Target, a DUF3107 domain-containing protein from Actinomycetes: MEIRIGIQHSPREIVIESEEKADALLERLSGAIADGTPVSLVDDKGRTVLIPGEKVAYAEVSTEEPRRVGFLG

Starting nanobody, numbered sequentially along its chain: EVQLVESGGGLVQAGGSLRLFCAASGFTVSTATTAWLRQAPGKRREWVAYIASSGSTYYADSVRDRFTISRDNAKNTVSLQMNSLKPEDTAIYFCAAIVITPDYEENIRRLIAHWGQGTQVTVSS

Structure prediction before any mutation:
């Protein structure tokens, strides 16, 4: 699952690959943005990213399409 | 287009009550997390309360038992009942909504934060 976080007053996005389920993540993000607390995200390499909830403008959660696993490569 | 318009602010004596309203358009309040925050002069913005899309409510310790957040789905509004007001409650109060859009592309969901302009609450001693 890919997570894109837009920061208030910044053109840059934070992009994280996560194994967290989308519904749980969106609920957690909504609460953290609402009360301005830090959001802790763990990427697919075990690294922790802390994002101030007060700075979040938007989040986009993309569920990857199933890859077609072919014997081509 | 999402819009949030706050109203109900004003001047009130300590110990009094006010009710703030946040009128929403461009989304349905029952599908969003809606919050009230405030900013006193010379201080950073602080959260006050929020109501999740589920209807669960959460409050900052400083306002617990004095303030009540509620949602009126028929009017598409969220309100904040403020009782037992203190001078330290004086601030500009802002409504915010965290809206999750429908999946407009099969695999994408978006969460967007929206803000109102604020309404002034002044509590005199």
């Amino acid at each position: 699952m890919e997570i894109r976080i837009g920061i208030q007053h910044s053109p840059r996005e934070i992009v994280i690959e996560s194994e967290e389920k989308a519904d749980a993540l969106l609920e957690r993000l909504s609460g953290a943005i609402a009360d301005g607390t830090p959001v802790s995200l763990v990427d697919d390499k075990g690294r922790t990213v802390l994002i101030p909830g007060e700075k979040v403008a938007y989040a986009e959660v993309s569920t990857e399409e199933p890859r077609r696993v072919g014997f081509l490569g | 287009e999402v819009q949030l318009v706050e109203s109900g602010g004003g001047l009130v004596q300590a110990g009094g009550s006010l009710r703030l309203f946040c009128a929403a358009s461009g989304f349905t309040v029952s599908t969003a997390t809606t919050a009230w925050l405030r900013q006193a002069p010379g201080k950073r913005r602080e959260w006050v309360a929020y109501i999740a899309s589920s209807g669960s409510t959460y409050y900052a310790d400083s306002v617990r038992d004095r303030f009540t957040i509620s949602r009126d789905n028929a009017k598409n509004t969220v309100s904040l009942q403020m009782n037992s007001l203190k001078p330290e409650d004086t601030a500009i109060y802002f409504c915010a909504a965290i809206v999750i859009t429908p999946d407009y592309e099969e695999n994408i969901r978006r969460l967007i934060a929206h803000w109102g302009q604020g309404t002034q609450v002044t509590v005199s001693s």

All structures and binding outcomes here are computed predictions, not measurements.

## Candidate 1

Carrying N107G, R109Y and A113R in CDR3, the binder is predicted to attach far more firmly. Y109 gives up arginine's salt bridge to target D23 but packs against target T63 as well as L26. Binder L111 loses contact with target S30. R113 trades alanine's backbone hydrogen bond to target A57 for one to the target's V56 backbone, and lies against target I33. The added packing may help, though no edit is isolated. This design becomes the reference.

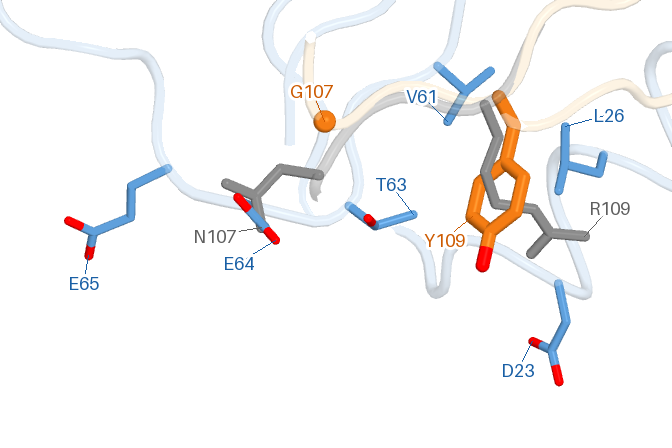
R109Y and N107G near target D23, L26, V61 and T63, with old side chains gray, new ones orange and target residues blue. Each close-up shows one of several predicted models, with close polar atoms joined by dashes; the text follows the consensus of the predictions, so the two can differ.

## Candidate 2

A52K in CDR2 with R113G is predicted to make a far worse binder. No reliable complex emerges, so only the old contacts offer clues. Glycine cannot reproduce R113's reach to target I33 and V56, while lysine adds bulk where alanine only grazes target E27. The reference stands.

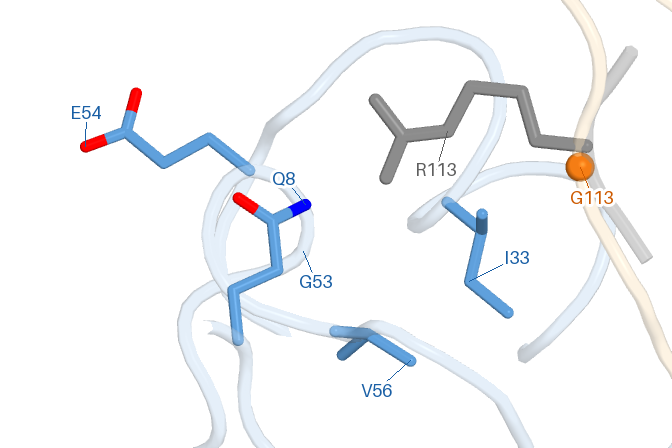
R113G beside target I33, G53, E54 and V56.

## Candidate 3

The A52F, Y109E, R113I variant is expected to bind far worse, and its placement is uncertain. Glutamate puts a negative charge where tyrosine covers hydrophobic target L26, and isoleucine lacks arginine's hydrogen-bonding side chain. Either could hurt, as could the bulk of binder F52. None is kept.

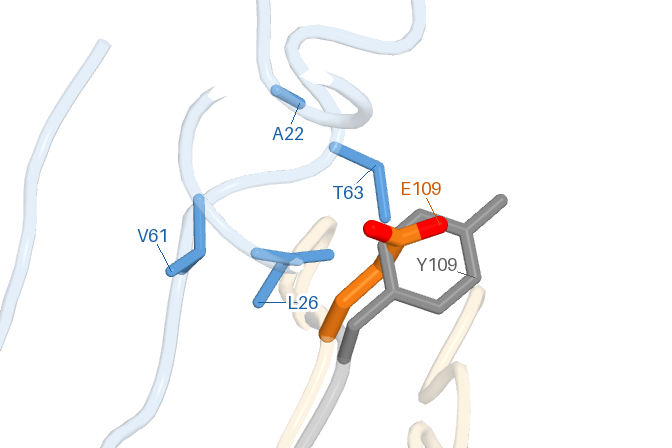
Y109E near target A22, L26, V61 and T63.

## Candidate 4

The computed effect of G107Y, R110L and L111H on binding is strongly negative. The model cannot settle on a bound arrangement. Leucine cannot replace R110's salt bridge to target E60, and polar histidine may poorly suit target L26, L29 and A59, which surround binder L111. The reference is unchanged.

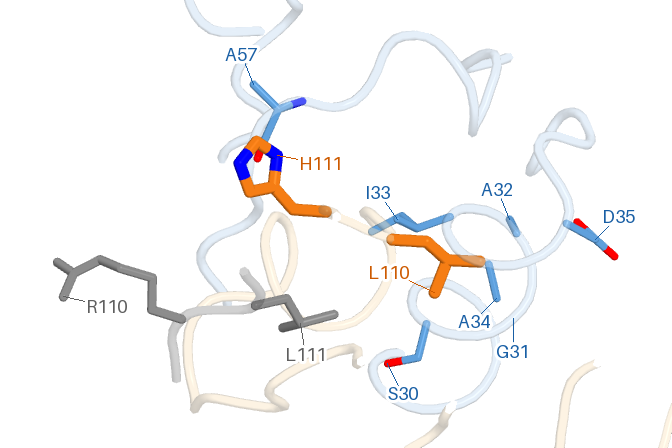
L111H and R110L laid onto the reference pose, with target S30, I33, A34 and A57.

## Candidate 5

With Y109W, L111S and R113I built in, the binder is predicted to be a far looser partner. No dependable pose results. Small, polar serine plausibly leaves leucine's hydrophobic site on the target unfilled, while I113 cannot keep arginine's bond to target V56. The edits are dropped.

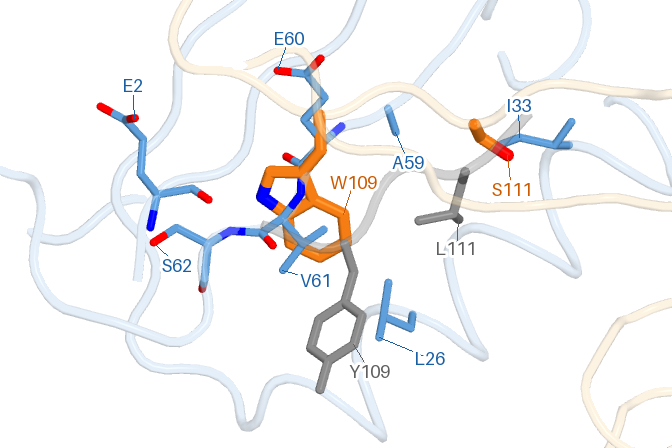
Y109W and L111S laid onto the reference pose, with target L26, I33, A59 and V61.

## Candidate 6

With Y50F, Y109K and R113K, predicted affinity decreases. In CDR2, F50 keeps tyrosine's contacts with target G31, A34 and D35. K109 regains the salt bridge to target D23 but leaves T63. K113 still touches target I33 but lacks the bond to V56, suggesting that arginine's guanidinium group offers more than charge. The reference stays.

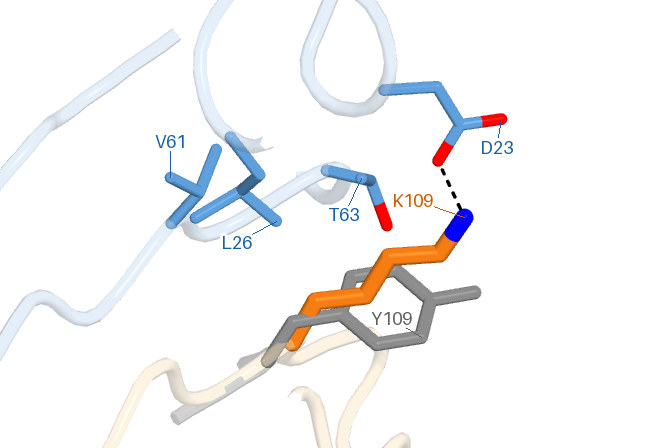
Y109K among target D23, L26, V61 and T63.

## Candidate 7

Carrying G107N and I112R, the binder is expected to attach more firmly. N107 adds backbone hydrogen bonding to target T63. R112 only brushes target Y58, where isoleucine has no steady partner, but neighboring R113 gains a bond to the target's I33 backbone. The benefit may therefore be partly indirect. Both edits enter the reference.

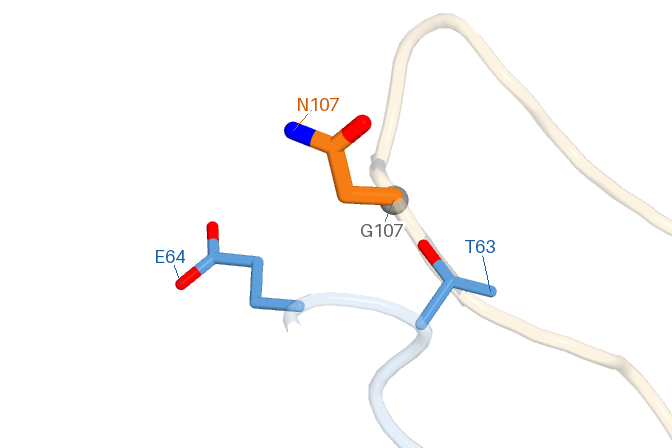
G107N beside target T63 and E64.

## Candidate 8

I100L, Y109F and R110Y make a worse binder in the prediction. L100 preserves contact with target L26, but F109 loses tyrosine's packing against target L26 and T63, and binder N107 loses some bonding to T63. Y110 rests against target E60 without arginine's salt bridge. Lost packing and charge pairing may both contribute, and the reference holds.

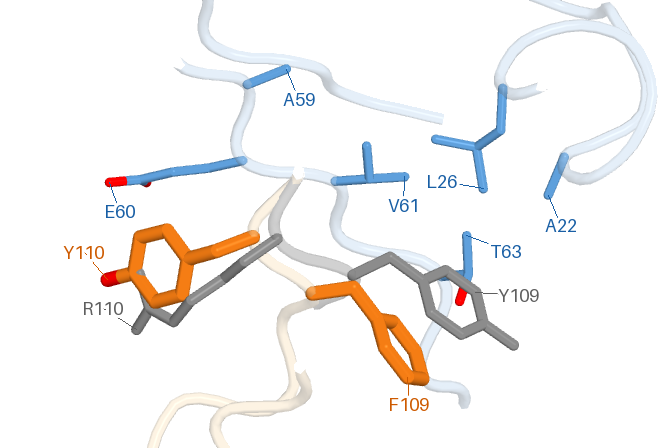
Y109F and R110Y near target L26, E60, V61 and T63.

## Candidate 9

The N107G, R110H, R112E variant is predicted to bind worse. G107 keeps its bonding to target T63. H110 touches target Y58 and replaces the salt bridge to E60 with a hydrogen bond, while E112 merely skims target A57. Losing positive charge near acidic target E60 is a plausible cost. Nothing carries forward.

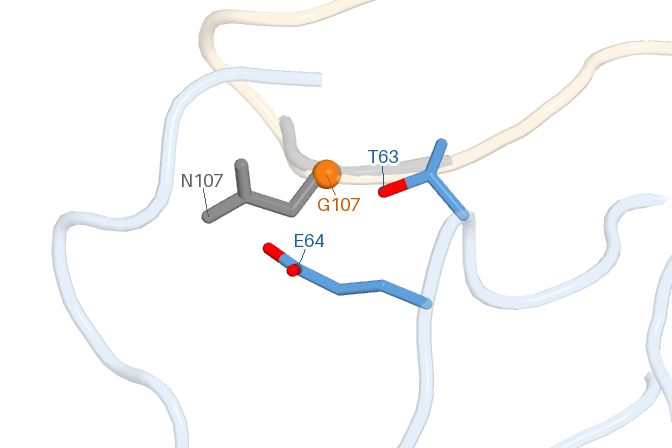
N107G next to target T63 and E64.

## Candidate 10

The modelled effect of Y50L, I108T and L111Y is strongly negative, with no trustworthy placement. Tyrosine may be too large or polar for leucine's site among target L26, I33 and A59. The other edits also shrink side chains that pack against the target, so the cause is unresolved. The reference remains.

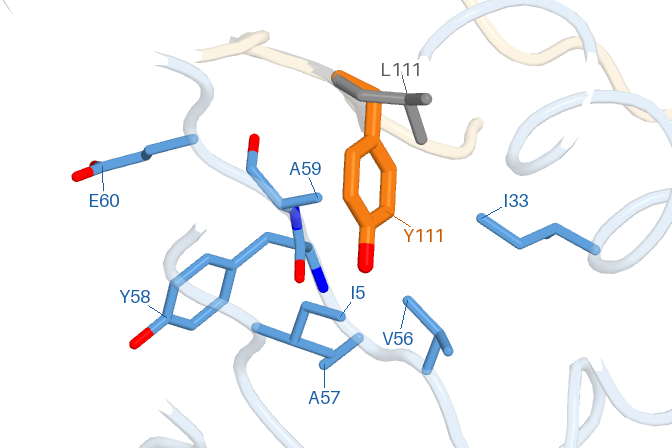
L111Y laid onto the reference pose, with target I33, V56, Y58 and A59.

## Candidate 11

Given Y109H and R113G, the binder is expected to be a far looser partner. H109 retains tyrosine's contacts with target L26, V61 and T63. G113, however, loses the packing against target I33 and the bonds to the I33 and V56 backbones, making arginine's removal the likelier cause. Neither edit is kept.

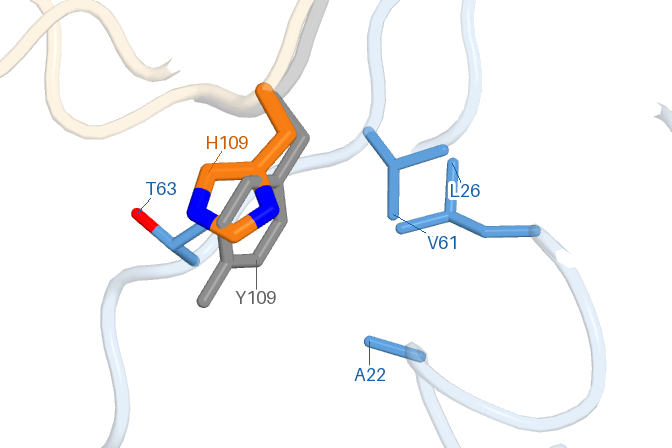
Y109H among target A22, L26, V61 and T63.

## Candidate 12

With L111F and R112Q, computed affinity decreases. F111 keeps target L26 and A59 and adds L29, S30 and V61, but loses I33. Q112 drops the faint contact with target Y58. Touching more residues need not mean fitting better, and the rigid ring may suit this site less well than leucine. The reference stands.

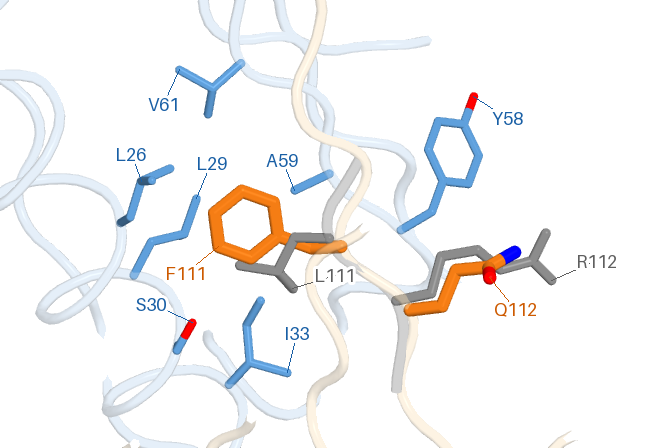
L111F and R112Q with target L26, L29, I33, Y58 and A59.

## Candidate 13

Carrying Y50W and N107P, the binder is predicted to attach less firmly. W50 gains a hydrogen bond to target D35 but loses A34, while P107 stays bonded to target T63. Binder I108 shifts from target E60 and V61 to S62, and binder L111 and R113 newly reach target S30 and G53, respectively. Proline's rigidity or tryptophan's bulk may drive this rearrangement. Both edits are dropped.

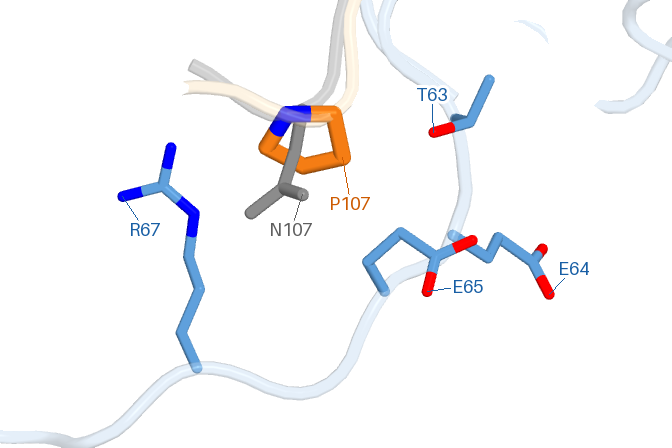
N107P near target T63, E64, E65 and R67.

## Candidate 14

N107G, I108T and Y109L amount to a roughly neutral change in predicted binding. Backbone bonds to target T63 and V61 persist. T108 loses contact with target E60, and binder D103 comes near that like charge. Meanwhile L109 adds packing against target V61, and binder R110 against target Y58. Gains and losses may cancel, and the reference is unchanged.

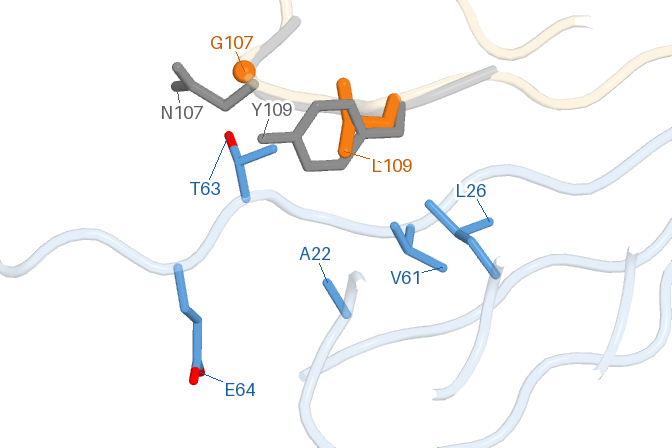
Y109L and N107G with target L26, V61, T63 and E64.

## Candidate 15

The Y58K, N107Y, Y109K variant is expected to bind better. In CDR2, binder Y58 has no steady target contact, whereas K58 forms a salt bridge with target D35. K109 pairs with target D23 and, unlike in candidate 6, keeps packing against both L26 and T63. Y107 preserves the backbone bonding to target T63. Pairing with acids at both ends of the target helix plausibly explains the gain, though no edit is tested alone. This becomes the reference.

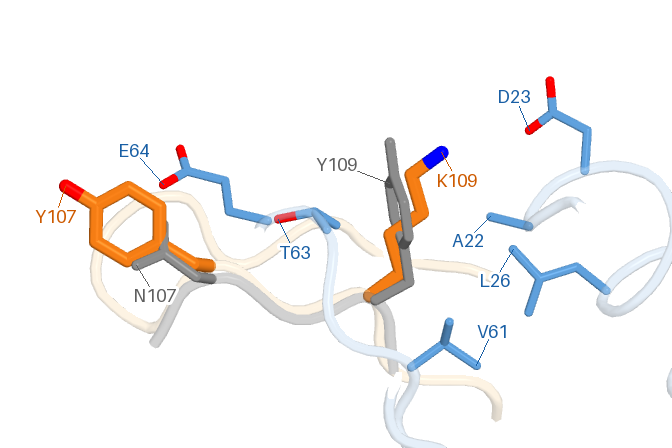
Y109K and N107Y with target D23, L26, V61 and T63.

## Candidate 16

The predicted effect of S54D, I100T and L111D is strongly negative, and no convincing complex forms. Aspartate at binder position 54 could repel target E27, serine's hydrogen-bond partner. T100 offers target L26 less hydrophobic surface, and D111 would bury a charge among target L26, L29, I33 and A59. The reference stays.

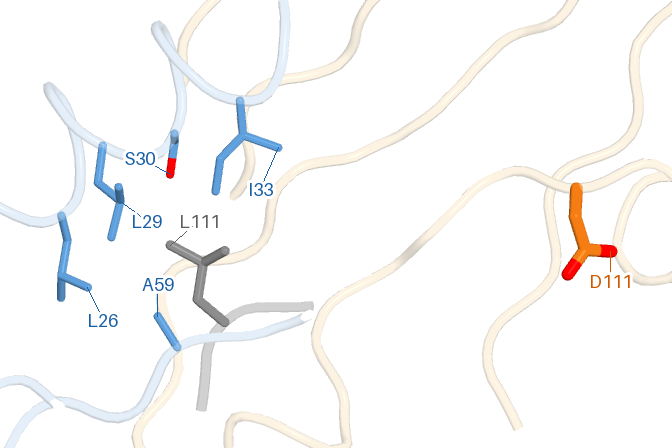
L111D laid onto the reference pose, with target L26, L29, I33 and A59.

## Candidate 17

With Y107H and I108V built in, the binder is modelled as a far looser partner. H107 loses part of the backbone bonding to target T63, while packing against and hydrogen-bonding to E64. The shorter V108 keeps target E60 but loses V61. These modest shifts do not readily explain so large a drop. Neither edit is kept.

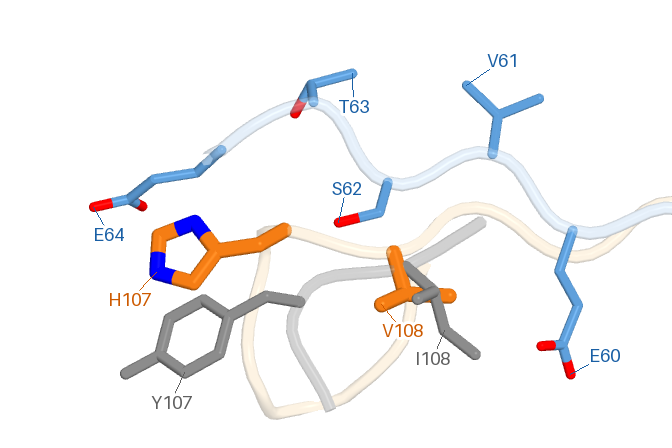
Y107H and I108V along target E60 through E64.

## What the target wants

Candidate 15 is the best design overall, predicted to bind far better than the start, from which it differs by Y58K, N107Y, R109K, I112R and A113R.

Final sequence: EVQLVESGGGLVQAGGSLRLFCAASGFTVSTATTAWLRQAPGKRREWVAYIASSGSTKYADSVRDRFTISRDNAKNTVSLQMNSLKPEDTAIYFCAAIVITPDYEEYIKRLRRHWGQGTQVTVSS

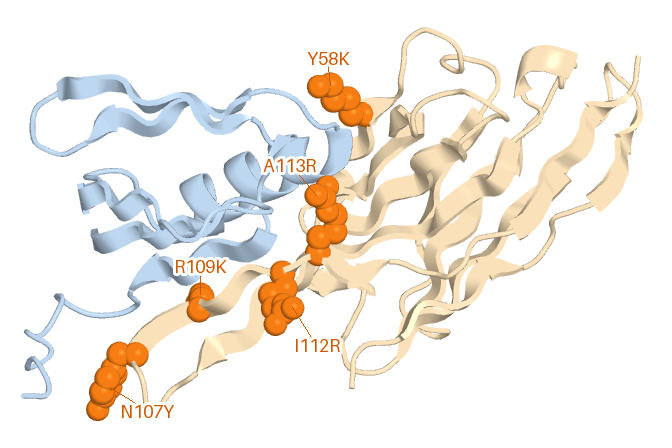
The final complex, with the target pale blue, the binder pale orange and side chains that differ from the start as orange spheres.

The predictions favor a CDR3 that runs along the target's strand, with binder positions 107, 109 and 111 bonding backbone to backbone with target T63, V61 and A59. Against the hydrophobic helix face around target L26 and I33, they favor aliphatic side chains: binder I98, I100 and especially L111. Binder I108 covers target E60 and V61, while binder W47 and Y50 cover target A34 and D35.

Around this core, they favor positive side chains: binder K58 for target D35, K109 for D23 and R110 for E60, with R113 packing against target I33 and bonding to nearby backbone. Binder position 107 accepts varied side chains, and 109 also accommodates tyrosine or leucine.

Because the edits come in groups, each preference is an inference. On that basis, the predictions argue against polar, charged or aromatic replacements for binder L111, against removing arginine at 110 or 113, and against adding acidic residues facing this already acidic surface.